The target was a Nif11 domain-containing protein from Synechococcaceae.

Target sequence: MTEGSFPNLEALPRGPLTMALMVQLEPPPLRRLLKKGLRRGLSTAELRQCLDADWGLALESESASSLLKALQDRRWFISSADADVWKTHLGS

Starting minibinder sequence: SAKVELFKERVRDDYRDEPELGQTLLRMIDLVANGKPAESVRRVLIEARASKDEARYLGQYIAPLFPYAGINDPRLYREVQAVFRELSQ

Co-folded model of the target and the binder:
Amino acid sequence: MTEGSFPNLEALPRGPLTMALMVQLEPPPLRRLLKKGLRRGLSTAELRQCLDADWGLALESESASSLLKALQDRRWFISSADADVWKTHLGS
Amino acid sequence: SAKVELFKERVRDDYRDEPELGQTLLRMIDLVANGKPAESVRRVLIEARASKDEARYLGQYIAPLFPYAGINDPRLYREVQAVFRELSQ
Repeated sequence: MTEGSFPNLEALPRGPLTMALMVQLEPPPLRRLLKKGLRRGLSTAELRQCLDADWGLALESESASSLLKALQDRRWFISSADADVWKTHLGS
Repeated sequence: SAKVELFKERVRDDYRDEPELGQTLLRMIDLVANGKPAESVRRVLIEARASKDEARYLGQYIAPLFPYAGINDPRLYREVQAVFRELSQ
């Protein structure tokens, strides 16, 4: 994992996520996370695995919390209240 | 075109741990970029045994290829999207 693999959270576009935007996001681990969340969703265990594998982050870390908050504030990546699942939401 | 090749490179990067899905996407991108009939896309989805959820996902993925790569073929766009809609029901 390189130091350039963590996204610049302040630079993420505002507004709803579209597939056109998603395929252009950097860095690649961010695209992979969001695509997996869109395709099948992720359990919390799968989310922990992705954060660790791509960024070496614990789910409870400040960096992981900031990433998830930035995605949730944009409504791009949201946990389900009634299930152990995190899903990517495309908007219009 | 250079934009089609960039689109494909991102697929390779993003699906390196899911090679069957990645190859299905790459085949469909090539068919669309070469102006092949939408029935060729349908055949790929059937051969890949795409589930309804997978067809919905793949249709969402392919749609932005048209504006991104400058593919100005509204009939092909509509027919391809119809294939995905039918297979995602």

All structures and mutation outcomes described here were computed, not measured.

## Mutant 1: D17N and Y57K

With D17N and Y57K, the binder was predicted to bind worse than the starting design. Its loop residue D17 had only grazed target K36, while Y57, on helix 4, had rested against target L38 and R39. The mutant could not be placed reliably, but removing an acid and adding a lysine plausibly suited this basic patch poorly.

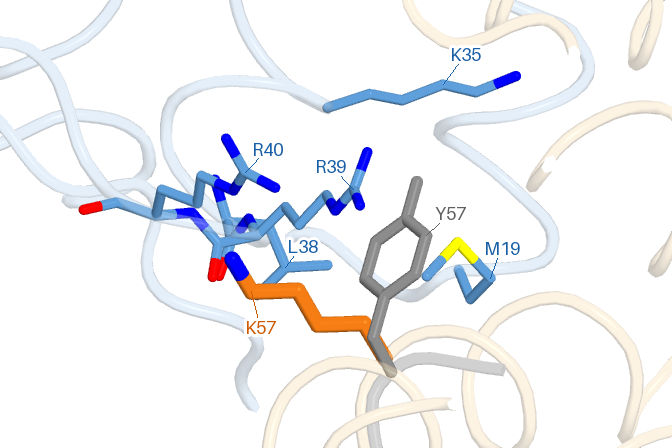
Y57K laid onto the earlier design's pose, with the old side chain gray, the new one orange and target residues, including L38 and R39, blue. The close-ups each come from a single predicted structure, whose polar contacts are dashed; the text goes by what most predictions agree on, which may be fewer bonds.

## Mutant 2: R16Y and E18R

Against the working design, still the starting sequence, the R16Y and E18R mutant was modelled as weaker. In the binder's loop, R16 had sat near the like charge of target R32, and E18 had formed a salt bridge with target R39. No dependable pose emerged, though reversing the charge at 18 may have outweighed any relief at 16.

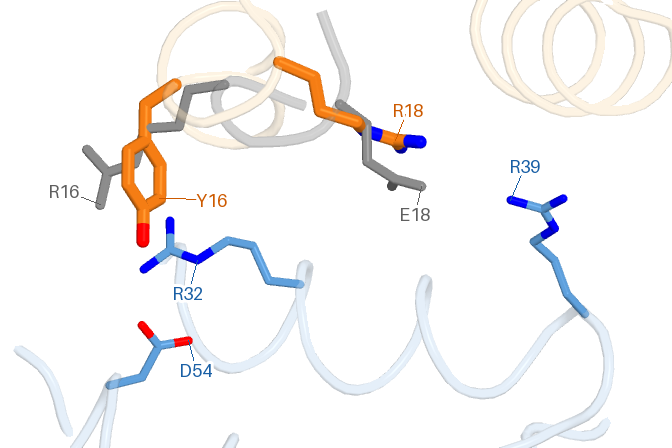
R16Y and E18R, shown with target R32 and R39.

## Mutant 3: L21F and E54R

My read on L21F with E54R was a predicted loss in affinity. Both binder positions had met target R39, L21 by packing from helix 2 and E54 through a salt bridge from helix 4. Arginine could have repelled R39, or phenylalanine crowded it, but the mutant's placement was uncertain and the effects were inseparable.

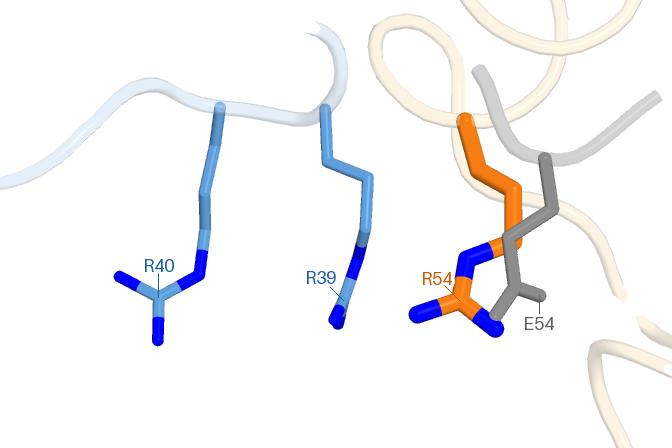
E54R beside target R39 and R40.

## Mutant 4: Y57F

With Y57F alone, the binder was expected to bind worse. The mutation kept the ring that had lain against target L38 and R39 and removed only its hydroxyl. A polar tip may have mattered here, but the contacts did not explain the loss: the tyrosine had shown no hydrogen bond to the target, and the mutant had no reliable pose.

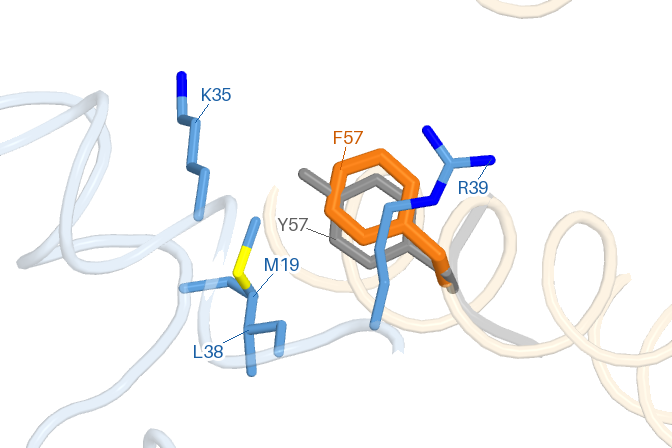
Y57F among target M19, K35, L38 and R39.

## Mutant 5: R16A and Y57E

The mutant carrying R16A and Y57E was predicted to bind far tighter than the working design, and both mutations were carried forward. Binder E57 still packed against target R39 and added a salt bridge to it. A16 made no lasting target contact, but it removed a positive charge from beside target R32. Both changes plausibly improved the charge match, and neither could be credited alone.

Elsewhere, binder F7 met target V23, binder D13 gained a backbone hydrogen bond with target R32, and binder E18 paired with target K35. Binder D14 lost its packing against target R32 and K35, along with its salt bridge to K35.

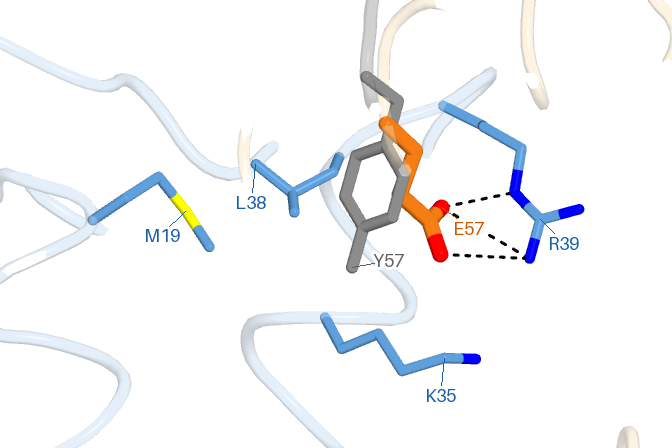
Y57E with target K35, L38 and R39.

## Mutant 6: P64G

P64G read as a predicted gain in affinity and joined the working design. The proline, in binder helix 4, had pressed against target M19, A20 and V23, whereas glycine only brushed M19 and A20. Binder R10 and Y68 now packed against target V23, and Y68 also reached target Q24. Removing the rigid ring may have let these neighbours settle onto the target helix.

The gain came despite the loss of binder D13's backbone hydrogen bond with target R32 and of the salt bridges from binder D17 and E54 to target K36 and R39, respectively.

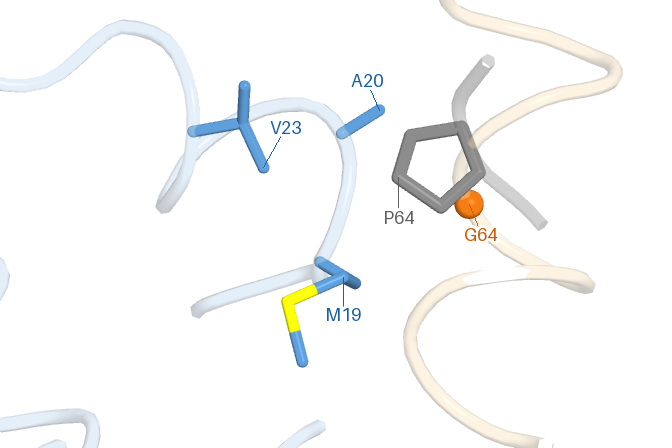
P64G opposite target M19, A20 and V23.

## Mutant 7: D17F and E18A

Once D17F and E18A were made, predicted binding was far worse. Binder D17 had only skimmed target K35 and K36, but E18 had formed salt bridges with target K35 and R39. Losing those seemed the likelier cause, although both loop acids went together and the resulting pose was unreliable.

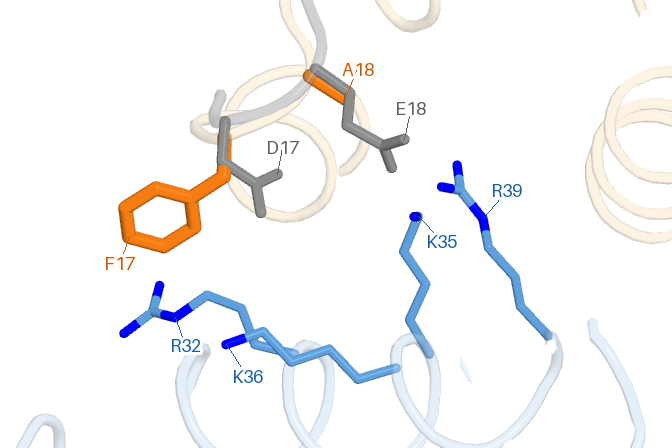
D17F and E18A with target K35, K36 and R39.

## Mutant 8: R10D and Y61V

Set against the working design, R10D with Y61V was computed to bind far more weakly. Binder R10, on helix 1, had hydrogen-bonded to the backbone of target V23, paired with target E26 and packed against V23 and R31, despite the latter's like charge. Binder Y61, on helix 4, had covered target M19 and V23. The shorter replacements probably could not span these gaps, but no trustworthy pose showed which mattered more.

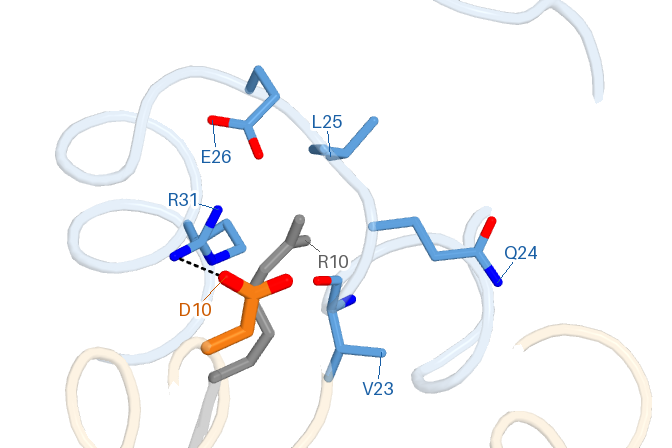
R10D near target V23, E26 and R31.

## Mutant 9: E18Q

My read on E18Q was a large loss in predicted affinity. Glutamine made a hydrogen bond to target K35 in place of the glutamate's salt bridges with K35 and R39. Because the side chains are nearly the same size, this single mutation pointed to negative charge as the loop position's main contribution.

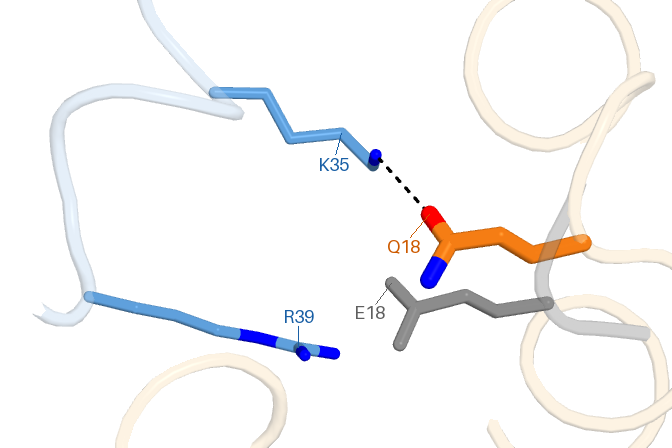
E18Q with target K35 and R39.

## Mutant 10: D14S and E18R

With D14S and E18R, the binder was predicted to bind far worse. Serine removed the helix 1 acid that had packed and paired with target R31, while arginine replaced the loop acid facing target K35 and R39. The new contacts were uncertain, but the shift toward positive charge probably worked against this basic surface.

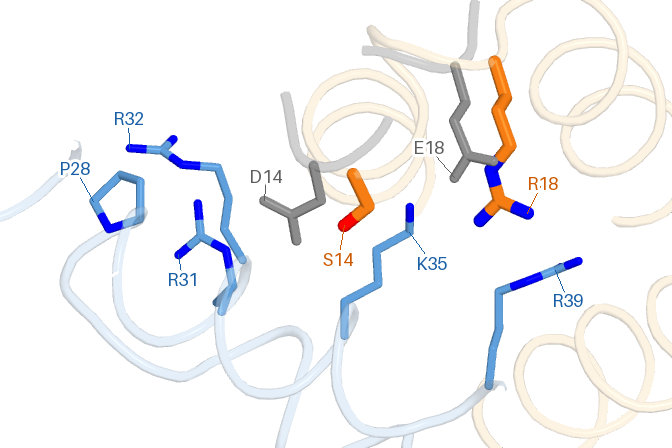
D14S and E18R with target R31, K35 and R39.

## Mutant 11: F7W

Compared with the working design, F7W was modelled as the weaker binder. On helix 1, F7 had touched target V23, and tryptophan extended that packing to target M19 and A20. However, binder Y68 lost its contact with V23. The larger ring may have spread over more surface at the expense of a neighbour's fit.

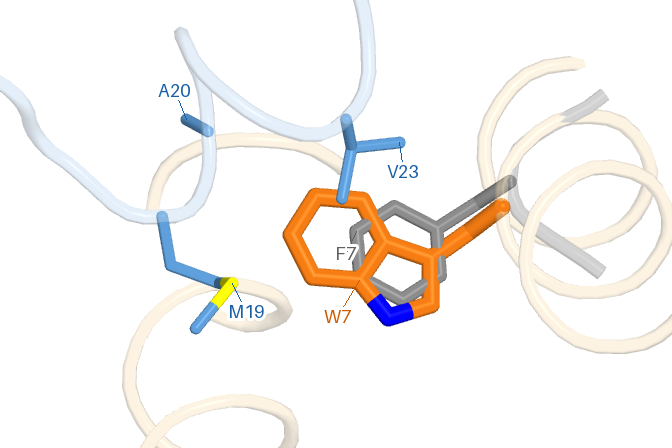
F7W beside target M19, A20 and V23.

## Mutant 12: D14M and Y68F

D14M with Y68F came out as a predicted gain in affinity, and both were kept. Binder M14 gave up the aspartate's salt bridge with target R31 but packed against both R31 and K35, plausibly along their hydrocarbon stems. On helix 4, F68 kept the tyrosine's contacts with target V23 and Q24 and left target A20, which binder P67 picked up. Binder D13 also lost a salt bridge to target R31. Better nonpolar packing may have repaid the lost charge pairs, though neither mutation was tested alone.

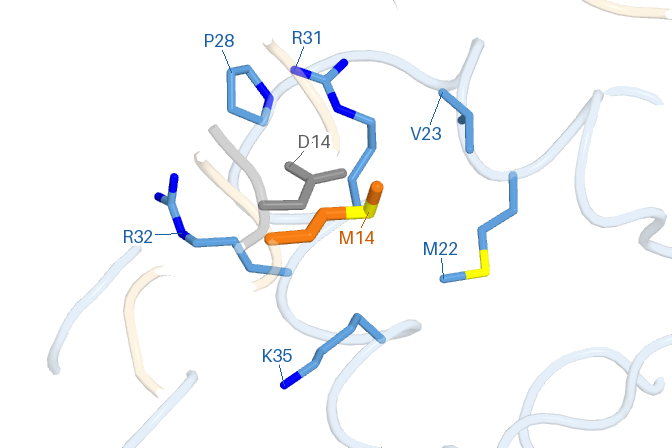
D14M among target R31, R32 and K35.

## Mutant 13: E18R

When E18R was made alone, the binder was expected to bind far worse. The loop's salt bridges with target K35 and R39 became encounters between like charges. Binder D53 and E54 also came away from target R39, and binder E57 from target L38, suggesting that repulsion disturbed helix 4 too. New packing between binder Y61 and target M22 did not compensate.

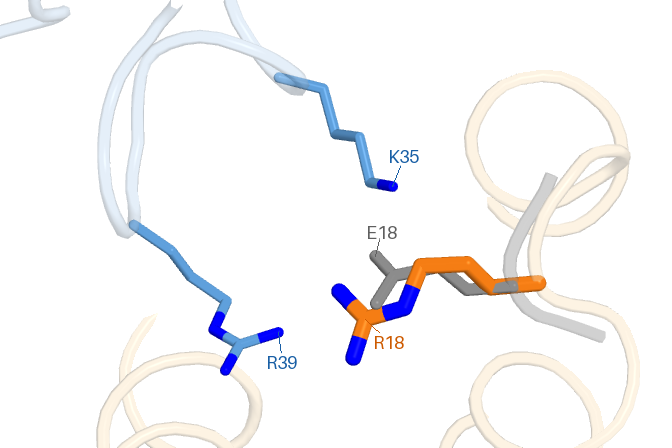
E18R beside target K35 and R39.

## Mutant 14: M14R

Relative to the working design, M14R was predicted to be far weaker. The binder's methionine had lain against target R31 and K35, and the arginine mutant found no convincing pose. Arginine offers a long stem too, so its positive charge beside those basic residues was the likely problem.

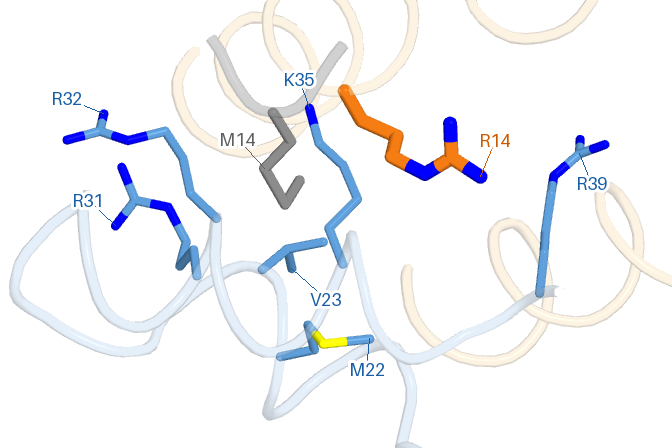
M14R with target R31, R32 and K35.

## Mutant 15: D53Q and F68V

My read on D53Q with F68V was no real difference in predicted affinity, and neither was kept. On binder helix 4, Q53 packed against target R39 as the aspartate had. V68 retained target Q24 and traded V23 for A20. Binder Q60 gained contact with target M19, while binder P67 left target A20 and binder R10 lost its hydrogen bond to the backbone of target Q24. Both positions seemed tolerant, unless opposing effects cancelled.

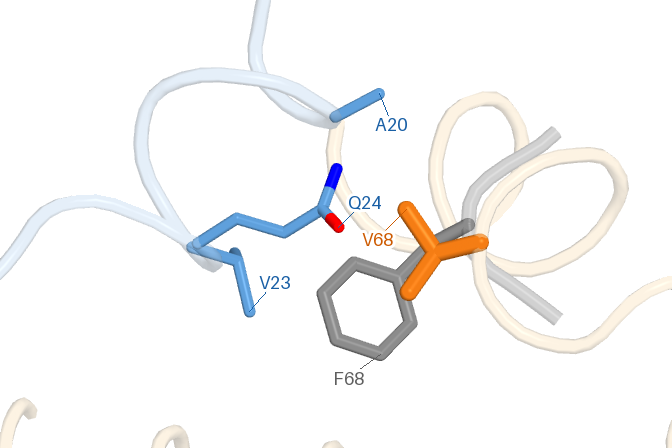
F68V opposite target A20, V23 and Q24.

## Mutant 16: E18D and Q60V

With E18D and Q60V in place, computed binding was far worse. The shorter D18 kept its charge but scarcely reached target R39, and the salt bridges to K35 and R39 disappeared. On helix 4, V60 leaned on target M19, where glutamine had met target L90. Binder E54, E57 and Y61 also lost packing against target R39, L38 and V23, respectively, suggesting a wider loosening.

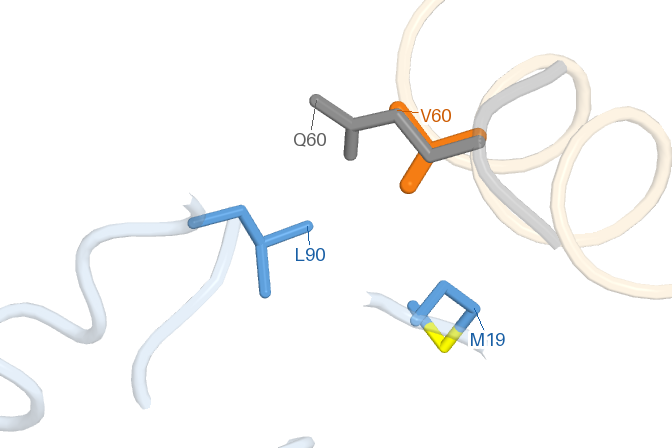
Q60V with target M19 and L90.

## Mutant 17: E18D and Q60G

The E18D and Q60G mutant was modelled as weaker than the working design. Binder D18 held the salt bridge with target R39 but not K35, and G60 left target L90 and only grazed M19. Binder D53 and P67 lost their packing against target R39 and A20, respectively. The surviving bridge might explain why this loss was milder than with Q60V. Both mutants suggested that aspartate was too short, though neither isolated it.

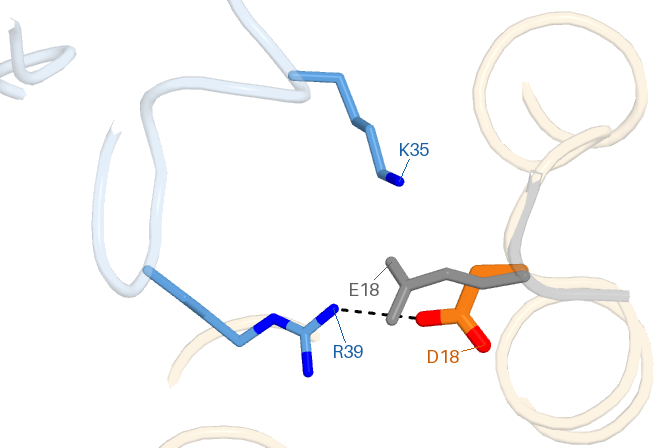
E18D beside target K35 and R39.

## The best design and what the predictions favored

The best design was mutant 12, which carried D14M, R16A, Y57E, P64G and Y68F and was predicted to bind far better than the start.

Final sequence: SAKVELFKERVRDMYADEPELGQTLLRMIDLVANGKPAESVRRVLIEARASKDEARELGQYIAGLFPFAGINDPRLYREVQAVFRELSQ

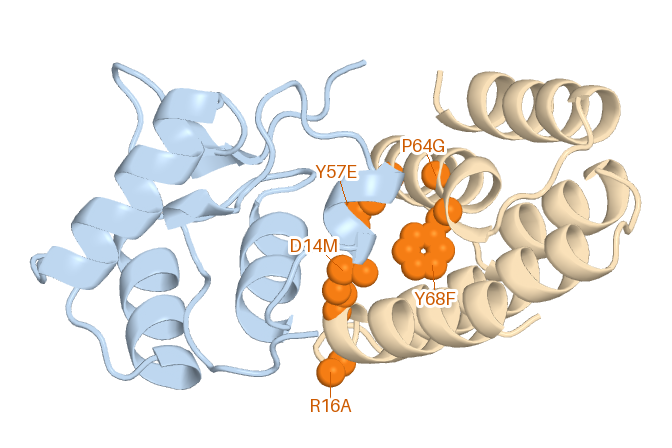
The whole final complex, with the target pale blue, the binder pale orange and the side chains that differ from the start as orange spheres.

The predictions favored a binder that met target K35 and R39 with long acidic side chains. The clearest case was glutamate at binder position 18, since every mutant that replaced it fared worse. Glutamate at 57 and a small neutral residue at 16 were favored as a pair. Not every basic residue needed an acid: methionine at binder position 14, introduced with F68, packed against target R31 and K35.

Around target M19, A20 and V23, the favored binder had aromatic side chains at 7, 61 and 68, although valine at 68 was tolerated alongside D53Q. It also had glycine rather than proline at 64, and arginine at 10 to reach the target's backbone and E26. The predictions argued against tryptophan at 7, against shortening 10 and 61 together, and against positive charge facing the basic patch, most clearly at binder positions 14 and 18 and, in paired mutations, at 54 and 57.